Nanobody substitutions against a putative pterin-4-alpha-carbinolamine dehydratase

The target is a putative pterin-4-alpha-carbinolamine dehydratase from Actinomycetes: MSRLLDDEEIARQLRDLPGWERVEGHLVATYESPSFLEAVRLVEWVADEAEQMDHHPFVDIRMARTRWELWTHWRDGITQLDVELAHRIRQRAEATGARVTTAGDADDDGRRRGTPAPGPSTGPR

The starting nanobody, numbered sequentially along the chain, is: QVQLQESGGGLVQTGGSLRLSCKASGRTSGLGTMAWSRQAPGKQREFVASINLDDGSTYYSGSVKGRFTVSRDNAKETVYLQMNDLKPEDSAVYYCAALLSSFLSDDLELYLYWGRGTQVTVSS

Co-folded model of the target and the binder:
């Protein structure tokens, strides 16, 4: 079903995910939407996708920013499910005018550096 | 959200040819890789061929290389498997699989979306 990806596989696939990075075994990115309403709509759309995949992200909404953190908790690492969900998030965010934040964005509230987030829910169907 | 439908299976004589199609539907925006696998009765599912939908590069298992060709249509919604010089050991249910990632792989455990399969039977 889902196996852990090795470091080389993750690095290759991250090349197709601008703004996504590996942080302590998790895939992480932050998007800035045009408005708070659009940020909430992005989360709602991704939630529907996550239900269909039976694979759920950790998400934090701050005003118009959404921070996404993905890993496969029961594998304690990154699987192809995490990469696929990242692509769904990226594609929808870009289609709706959100921009990925890149340099220095962890410093906007400091939380990303201090605390690893809990793992996303996993469950094959 | 991605639904895959294979077609084109059937009965063919040894040495013959058959062309399979796999059509993707649903939320197919951004599909990056599609692949073919097969499973004969009593055997494990095995990788056959894959294609990167972005750049058209392909990869084949050793058992089919030189006989089978995978290709895609311009809309990247349908992938084909042209099977030539068919042998009885090619008899199997053929399954289409896909990823959003453009990650070309022969590891079937990575593929998240699967079709229901189409039967290919090669008679002696």
């Amino acid at each position: 079903m889902s196996r852990l990806l090795d470091d080389e596989e993750i690095a290759r696939q991250l090349r197709d995910l601008p703004g996504w990075e590996r942080v302590e075994g998790h895939l992480v990115a932050t998007y800035e939407s045009p408005s708070f309403l659009e940020a909430v709509r992005l989360v709602e759309w991704v939630a529907d996708e996550a239900e269909q995949m039976d694979h759920h992200p950790f998400v934090d909404i701050r005003m118009a920013r959404t921070r996404w953190e993905l890993w496969t908790h029961w594998r304690d690492g990154i699987t192809q499910l995490d990469v696929e969900l990242a692509h769904r998030i990226r594609q929808r965010a870009e289609a709706t005018g959100a921009r990925v934040t890149t340099a220095g964005d962890a410093d906007d509230d400091g939380r990303r550096r201090g605390t690893p987030a809990p793992g996303p829910s996993t469950g094959p169907r | 959200q991605v639904q895959l439908q294979e077609s084109g299976g059937g009965l063919v004589q040894t040495g013959g040819s058959l062309r399979l199609s796999c059509k993707a539907s649903g939320r197919t925006s951004g599909l990056g890789t599609m692949a073919w696998s097969r499973q004969a009765p009593g055997k494990q599912r095995e990788f056959v061929a894959s294609i990167n939908l972005d750049d058209g590069s392909t990869y084949y298992s050793g058992s089919v290389k030189g006989r089978f060709t995978v290709s895609r249509d311009n809309a990247k919604e349908t992938v084909y498997l042209q099977m030539n010089d068919l042998k009885p050991e090619d008899s199997a249910v053929y399954y289409c699989a896909a990823l959003l990632s453009s990650f070309l792989s022969d590891d079937l455990e990575l593929y998240l979306y699967w079709g229901r399969g189409t039967q290919v039977t090669v008679s002696s």

All structures and binding effects here are computed predictions, not experimental findings.

Round 1 changes Gly30 to Ser in the binder's CDR1, which likely favors complex formation. Glycine only grazes the target's Gln91, whereas the serine variant makes a backbone hydrogen bond to it, perhaps because the less flexible residue steadies the loop. In CDR3, Ser102 gains a backbone bond to target Arg12, while Ser101 loses side-chain bonds to target Gln80 and Glu84. This becomes the working design.

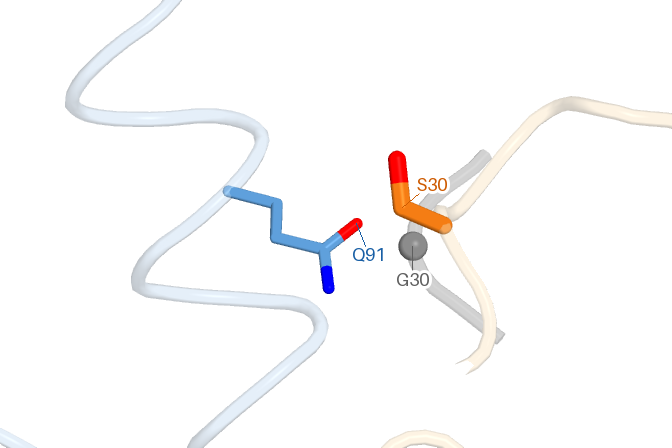
Gly30 to Ser beside Gln91, with the old side chain gray, the new one orange and target residues blue. These views use one predicted model apiece and draw its polar contacts as dashes; the text follows the consensus of the predictions, so the two can differ.

Round 2 tries Leu100 to Gln in CDR3, and predicted binding is sharply reduced. Leucine lies against Glu84, His87 and Arg88 on a target helix. Glutamine keeps the backbone bond to Glu84 and adds a hydrogen bond to Arg88, but packs only against the arginine. The polar gain apparently cannot replace leucine's nonpolar fit, and leucine stays.

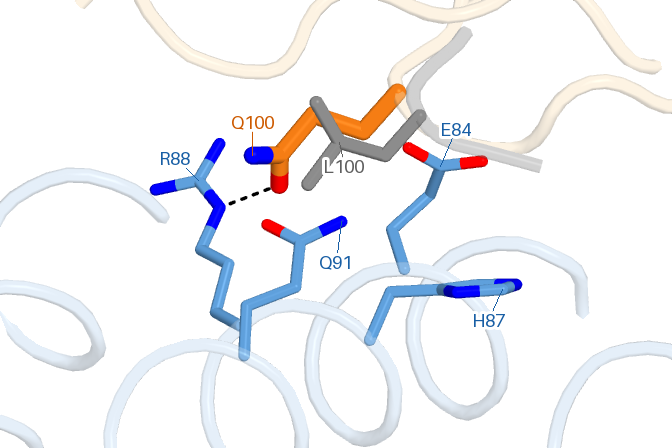
Leu100 to Gln, with target Glu84, His87, Arg88 and Gln91.

In round 3, Ser29 to Phe in CDR1, the modelled interaction gains strength over the working design. Serine has no lasting contact, while the phenyl ring reaches the target's Trp45, Glu49, Arg88 and Gln91. It plausibly covers the tryptophan and the carbon stems of its polar neighbors. Phe29 is carried forward.

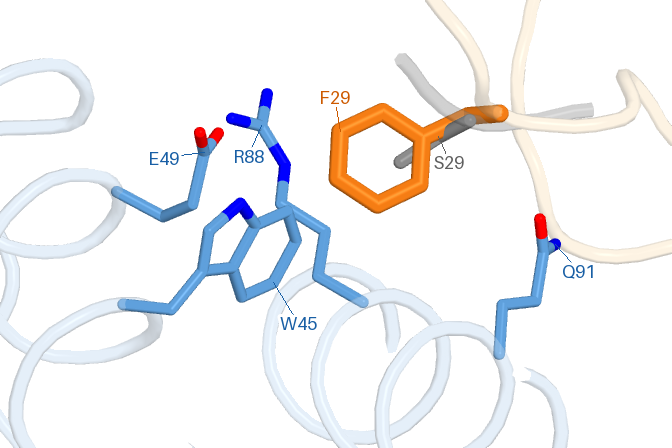
Ser29 to Phe, with target Trp45, Glu49, Arg88 and Gln91.

For round 4, Phe103 to Tyr in CDR3, we'd expect binding on par with the working design's. Both rings rest on the target's helical Glu9, Arg12 and Gln13. The hydroxyl adds a hydrogen bond to Glu9, but water may serve both groups about as well. Phenylalanine is retained.

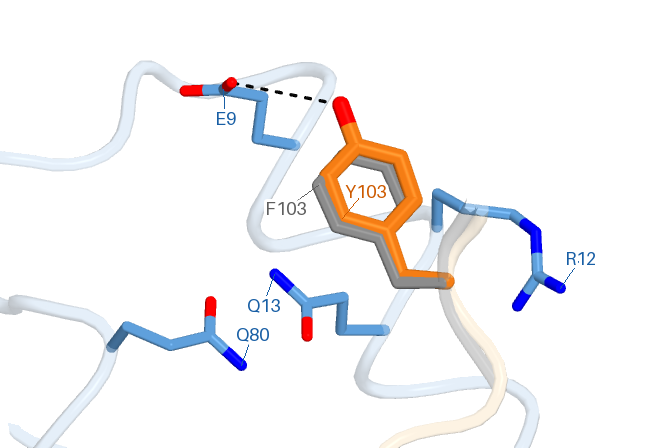
Phe103 to Tyr, with target Glu9, Arg12, Gln13 and Gln80.

Round 5 combines Phe29 to Trp with two CDR3 substitutions, Asp107 to Glu and Leu112 to His, and likely disfavors complex formation strongly. The larger ring at 29 keeps target Trp45 and Gln91 but loses Glu49 and Arg88. Glu107 preserves the salt bridge to target Arg3. His112 leaves the leucine's site on target Leu81 and Glu84 for Met53 and a hydrogen bond to Arg88. Lost packing could explain the result, though no substitution is isolated, and none is kept.

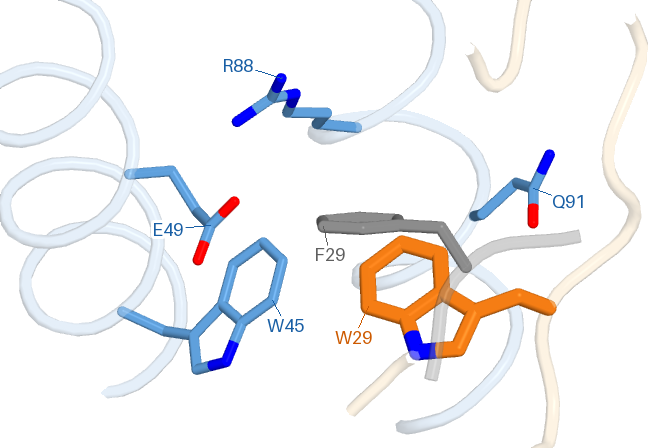
Phe29 to Trp, with target Trp45, Glu49, Arg88 and Gln91.

Round 6 makes Leu112 to Asp alone, and computed binding falls steeply. The nanobody adopts a different pose, in which the aspartate hydrogen-bonds to target Trp45 and forms a salt bridge with Arg92. A carboxylate probably suits the original site poorly, between nonpolar Leu81 and acidic Glu84. Leucine remains.

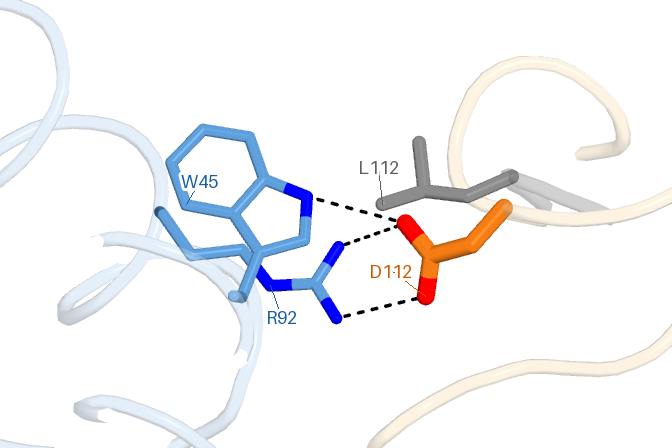
Leu112 to Asp near target Trp45 and Arg92, with the old binder laid onto the new pose.

With round 7, Ser101 to Asn in CDR3, the predicted interaction loses much of its strength against the working design. Asparagine still hydrogen-bonds to target Gln13 and now touches His87, but the backbone bond to Glu84 disappears. The larger side chain may prevent the loop from seating closely, and the substitution is dropped.

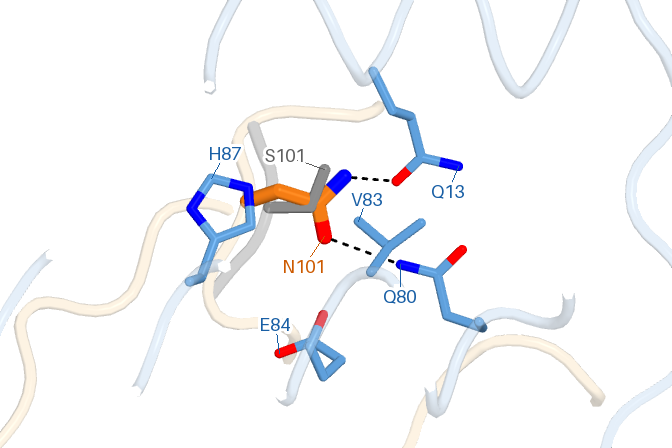
Ser101 to Asn, with target Gln13, Gln80, Val83, Glu84 and His87.

For round 8, Leu99 to Tyr, Ser101 to Phe and Leu112 to Arg, all in CDR3, we'd expect far weaker binding than the working design's. No reliable pose emerges. The original residues all meet target Glu84, with Leu99 also lying against Gln80. Bulk at 101 and charge at 112 are plausible problems given the preceding rounds, but their effects cannot be separated. The working design stands.

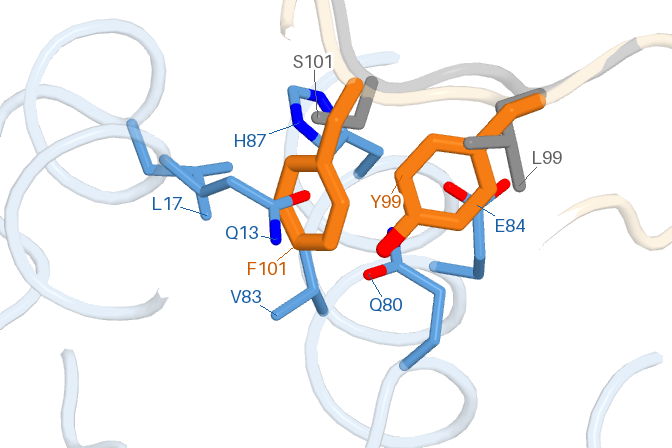
Ser101 to Phe and Leu99 to Tyr, laid onto the earlier pose near target Gln13, Gln80, Glu84 and His87.

Round 9 brings Ser30 to Thr, Leu100 to His and, in CDR3, Tyr113 to Pro, which together likely disfavor complex formation heavily. Thr30 keeps the backbone bond to target Gln91, and His100 retains leucine's partners, adding Gln91 and a further bond to Glu84. Proline, however, cannot make tyrosine's hydrogen bond to target Arg88. The pose shifts, and the binder's Phe29 comes away from Trp45, Glu49 and Arg88. Those losses may outweigh the local gains, and the set is discarded.

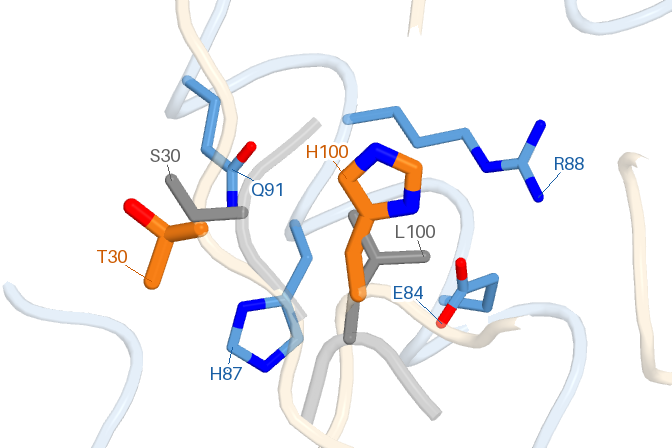
Leu100 to His and Ser30 to Thr, with target Glu84, His87, Arg88 and Gln91.

After round 10's Leu100 to Tyr, Phe103 to Lys and Asp107 to Tyr, predicted binding is greatly reduced. The variant has no dependable placement. It enlarges the residue fitted against target His87, replaces the ring beside Arg12 with a like charge, and removes the acid paired with Arg3. Any of these could matter, and none is adopted.

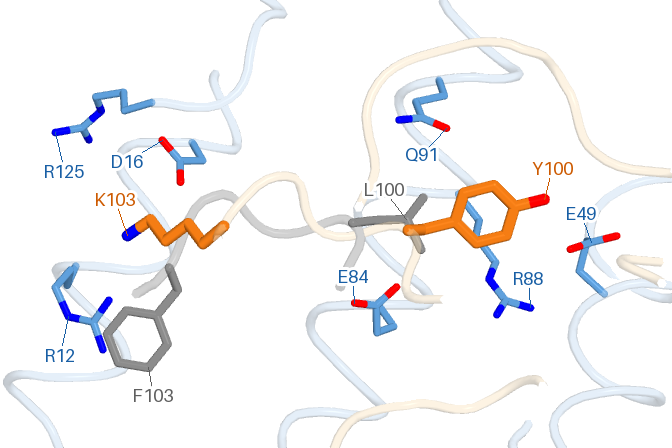
Leu100 to Tyr and Phe103 to Lys, with target residues including Arg12, Asp16, Glu84 and Arg88.

In round 11, Phe29 to Val, the modelled interaction roughly keeps the strength of the working design. Valine only brushes target Trp45, Arg88 and Gln91, and loses Glu49. The contacts don't explain why this costs so little, but they caution against crediting round 3 to the ring's packing alone. Phe29 stays.

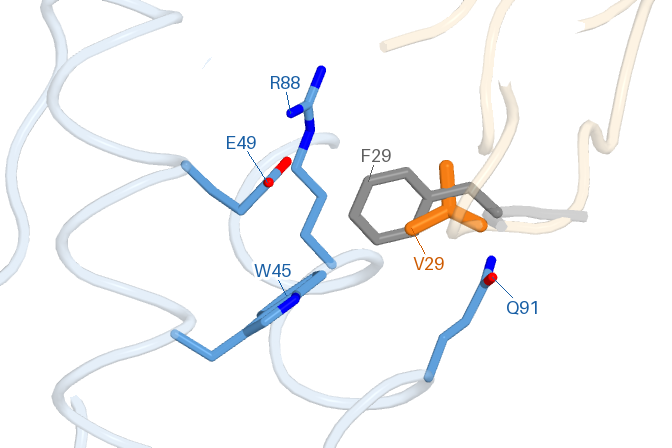
Phe29 to Val, with target Trp45, Glu49, Arg88 and Gln91.

For round 12, Leu110 to Met in CDR3, we'd expect weaker binding than the working design's. Leucine touches both Gln80 and Arg3, the latter in the target's N-terminal loop, while methionine keeps only Gln80. The branched side chain seems to fill this space better and is retained.

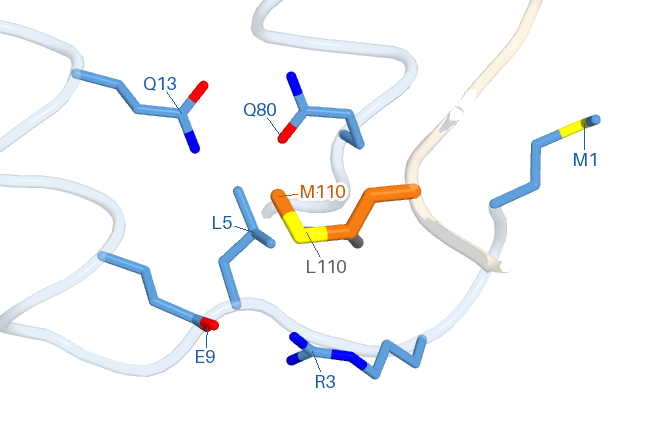
Leu110 to Met, with target residues including Arg3, Leu5 and Gln80.

Round 13, Leu112 to Glu, likely disfavors complex formation by a wide margin. The model cannot settle on a pose. As with aspartate, the probable trouble is losing nonpolar contact with target Leu81 while bringing an acid toward Glu84, and the longer chain offers no rescue. Leu112 is kept.

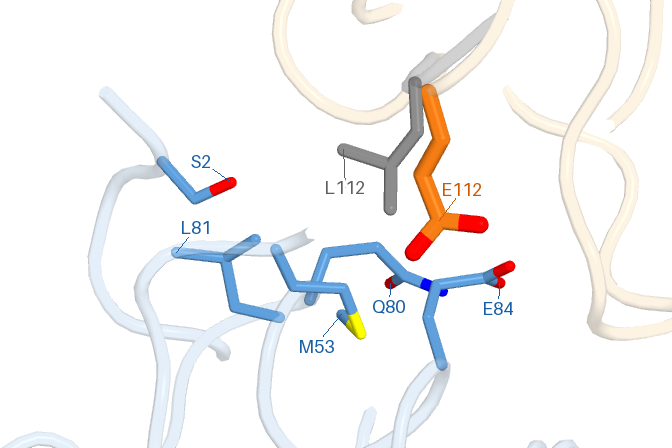
Leu112 to Glu, laid onto the earlier pose near target Met53, Gln80, Leu81 and Glu84.

Round 14 makes Ser30 to Asn, Leu100 to Asp and Asp107 to Tyr, and computed binding drops sharply. The docking is too uncertain to assign contacts, including position 30's bond to target Gln91. In the earlier pose, Asp100 would put a charge against target Glu84, and Tyr107 could not form the Arg3 salt bridge. The blame cannot be divided, and the working design is unchanged.

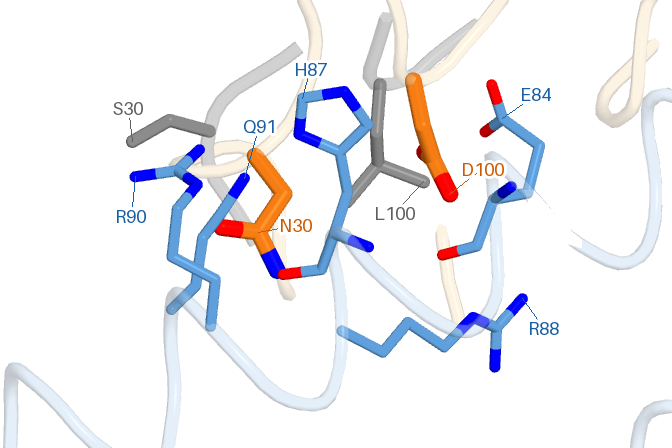
Leu100 to Asp and Ser30 to Asn, laid onto the earlier pose near target Glu84, His87, Arg88 and Gln91.

Round 15 joins Asp54 to Lys in CDR2 with Leu99 to Tyr and Phe103 to Tyr, and the predicted interaction gains strength over the working design. Asp54 has no persistent partner, and lysine sits near the like-charged target Arg90, hardly an obvious benefit. Tyr99 keeps target Gln80 but leaves Glu84, while Tyr103 packs as phenylalanine did. Elsewhere, the binder's Ser102 gains backbone and side-chain bonds to Asp16, Leu110 reaches Leu5, and Ser101 loses its backbone bond to Glu84, so that loss alone may not explain round 7. Removing Asp54 might ease the approach to target Asp16, which it neared in rounds 5 and 9. Tyr103 was neutral alone, but no single substitution can be credited, and all three are carried forward.

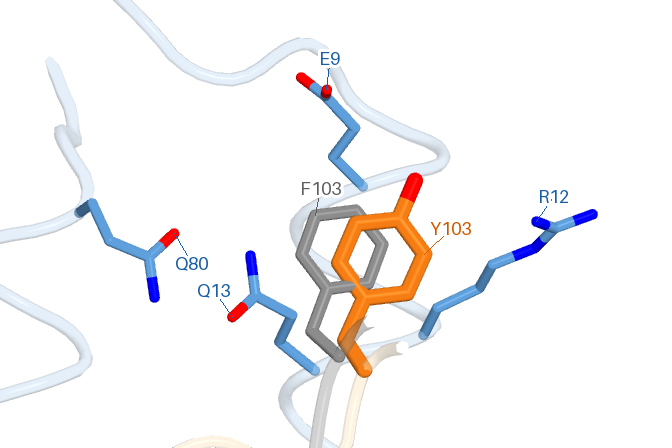
Phe103 to Tyr, with target Glu9, Arg12, Gln13 and Gln80.

For round 16, Leu100 to Val, Tyr103 to Gly and Leu110 to Asn, we'd expect much weaker binding than the working design's. No credible pose is found. The set shortens the side chain against target Glu84, His87 and Arg88, removes the ring over Glu9, Arg12 and Gln13, and puts a polar group beside Leu5. The combined loss of packing is a reasonable explanation, and the set is dropped.

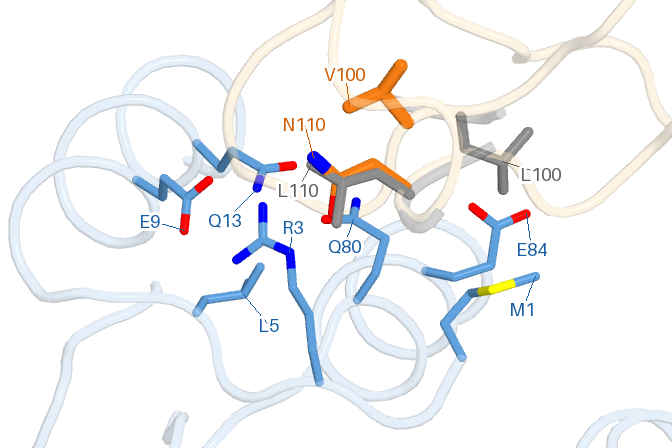
Leu100 to Val and Leu110 to Asn, laid onto the earlier pose near target Leu5, Gln80 and Glu84.

The best design overall comes from round 15 and carries Phe29, Ser30, Lys54, Tyr99 and Tyr103. It has a confidently modelled interface and is predicted to bind far better than the start: QVQLQESGGGLVQTGGSLRLSCKASGRTFSLGTMAWSRQAPGKQREFVASINLKDGSTYYSGSVKGRFTVSRDNAKETVYLQMNDLKPEDSAVYYCAAYLSSYLSDDLELYLYWGRGTQVTVSS

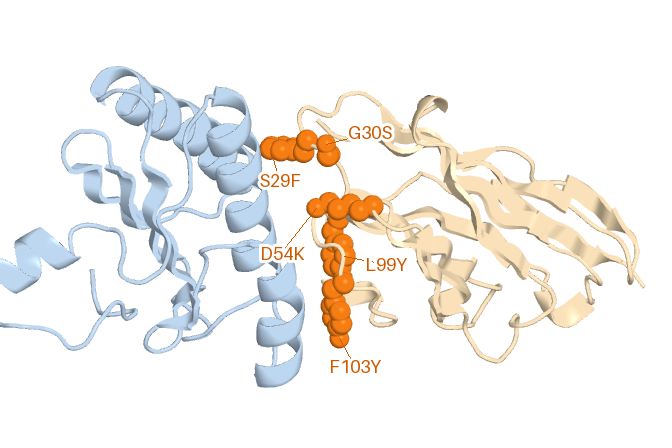
The final complex, with the target pale blue, the binder pale orange and side chains that differ from the start as orange spheres.

The predictions favor a binder that lays nonpolar side chains across this target's largely polar helices. CDR3 carries most of the interface, with Leu100 against target Glu84, His87 and Arg88, Leu112 against Met1, Leu81 and Glu84, and Leu110 against Leu5 and Gln80. Position 103 takes either Phe or Tyr over target Glu9, Arg12 and Gln13. In CDR1, Phe or Val serves at 29 near target Trp45, and Ser is preferred to Gly at 30 beside Gln91.

Around this packing, the favored design has small serines at 101 and 102 bonding to target Gln13 and Asp16, Asp107 pairing with Arg3, and Tyr113 bonding to Glu84 and Arg88. Of these, only 101 was tested alone, and Lys54 and Tyr99 are supported only in combination. The predictions argue against acids at 112, extra bulk at 101, methionine at 110, and trading Leu100's packing for a hydrogen bond.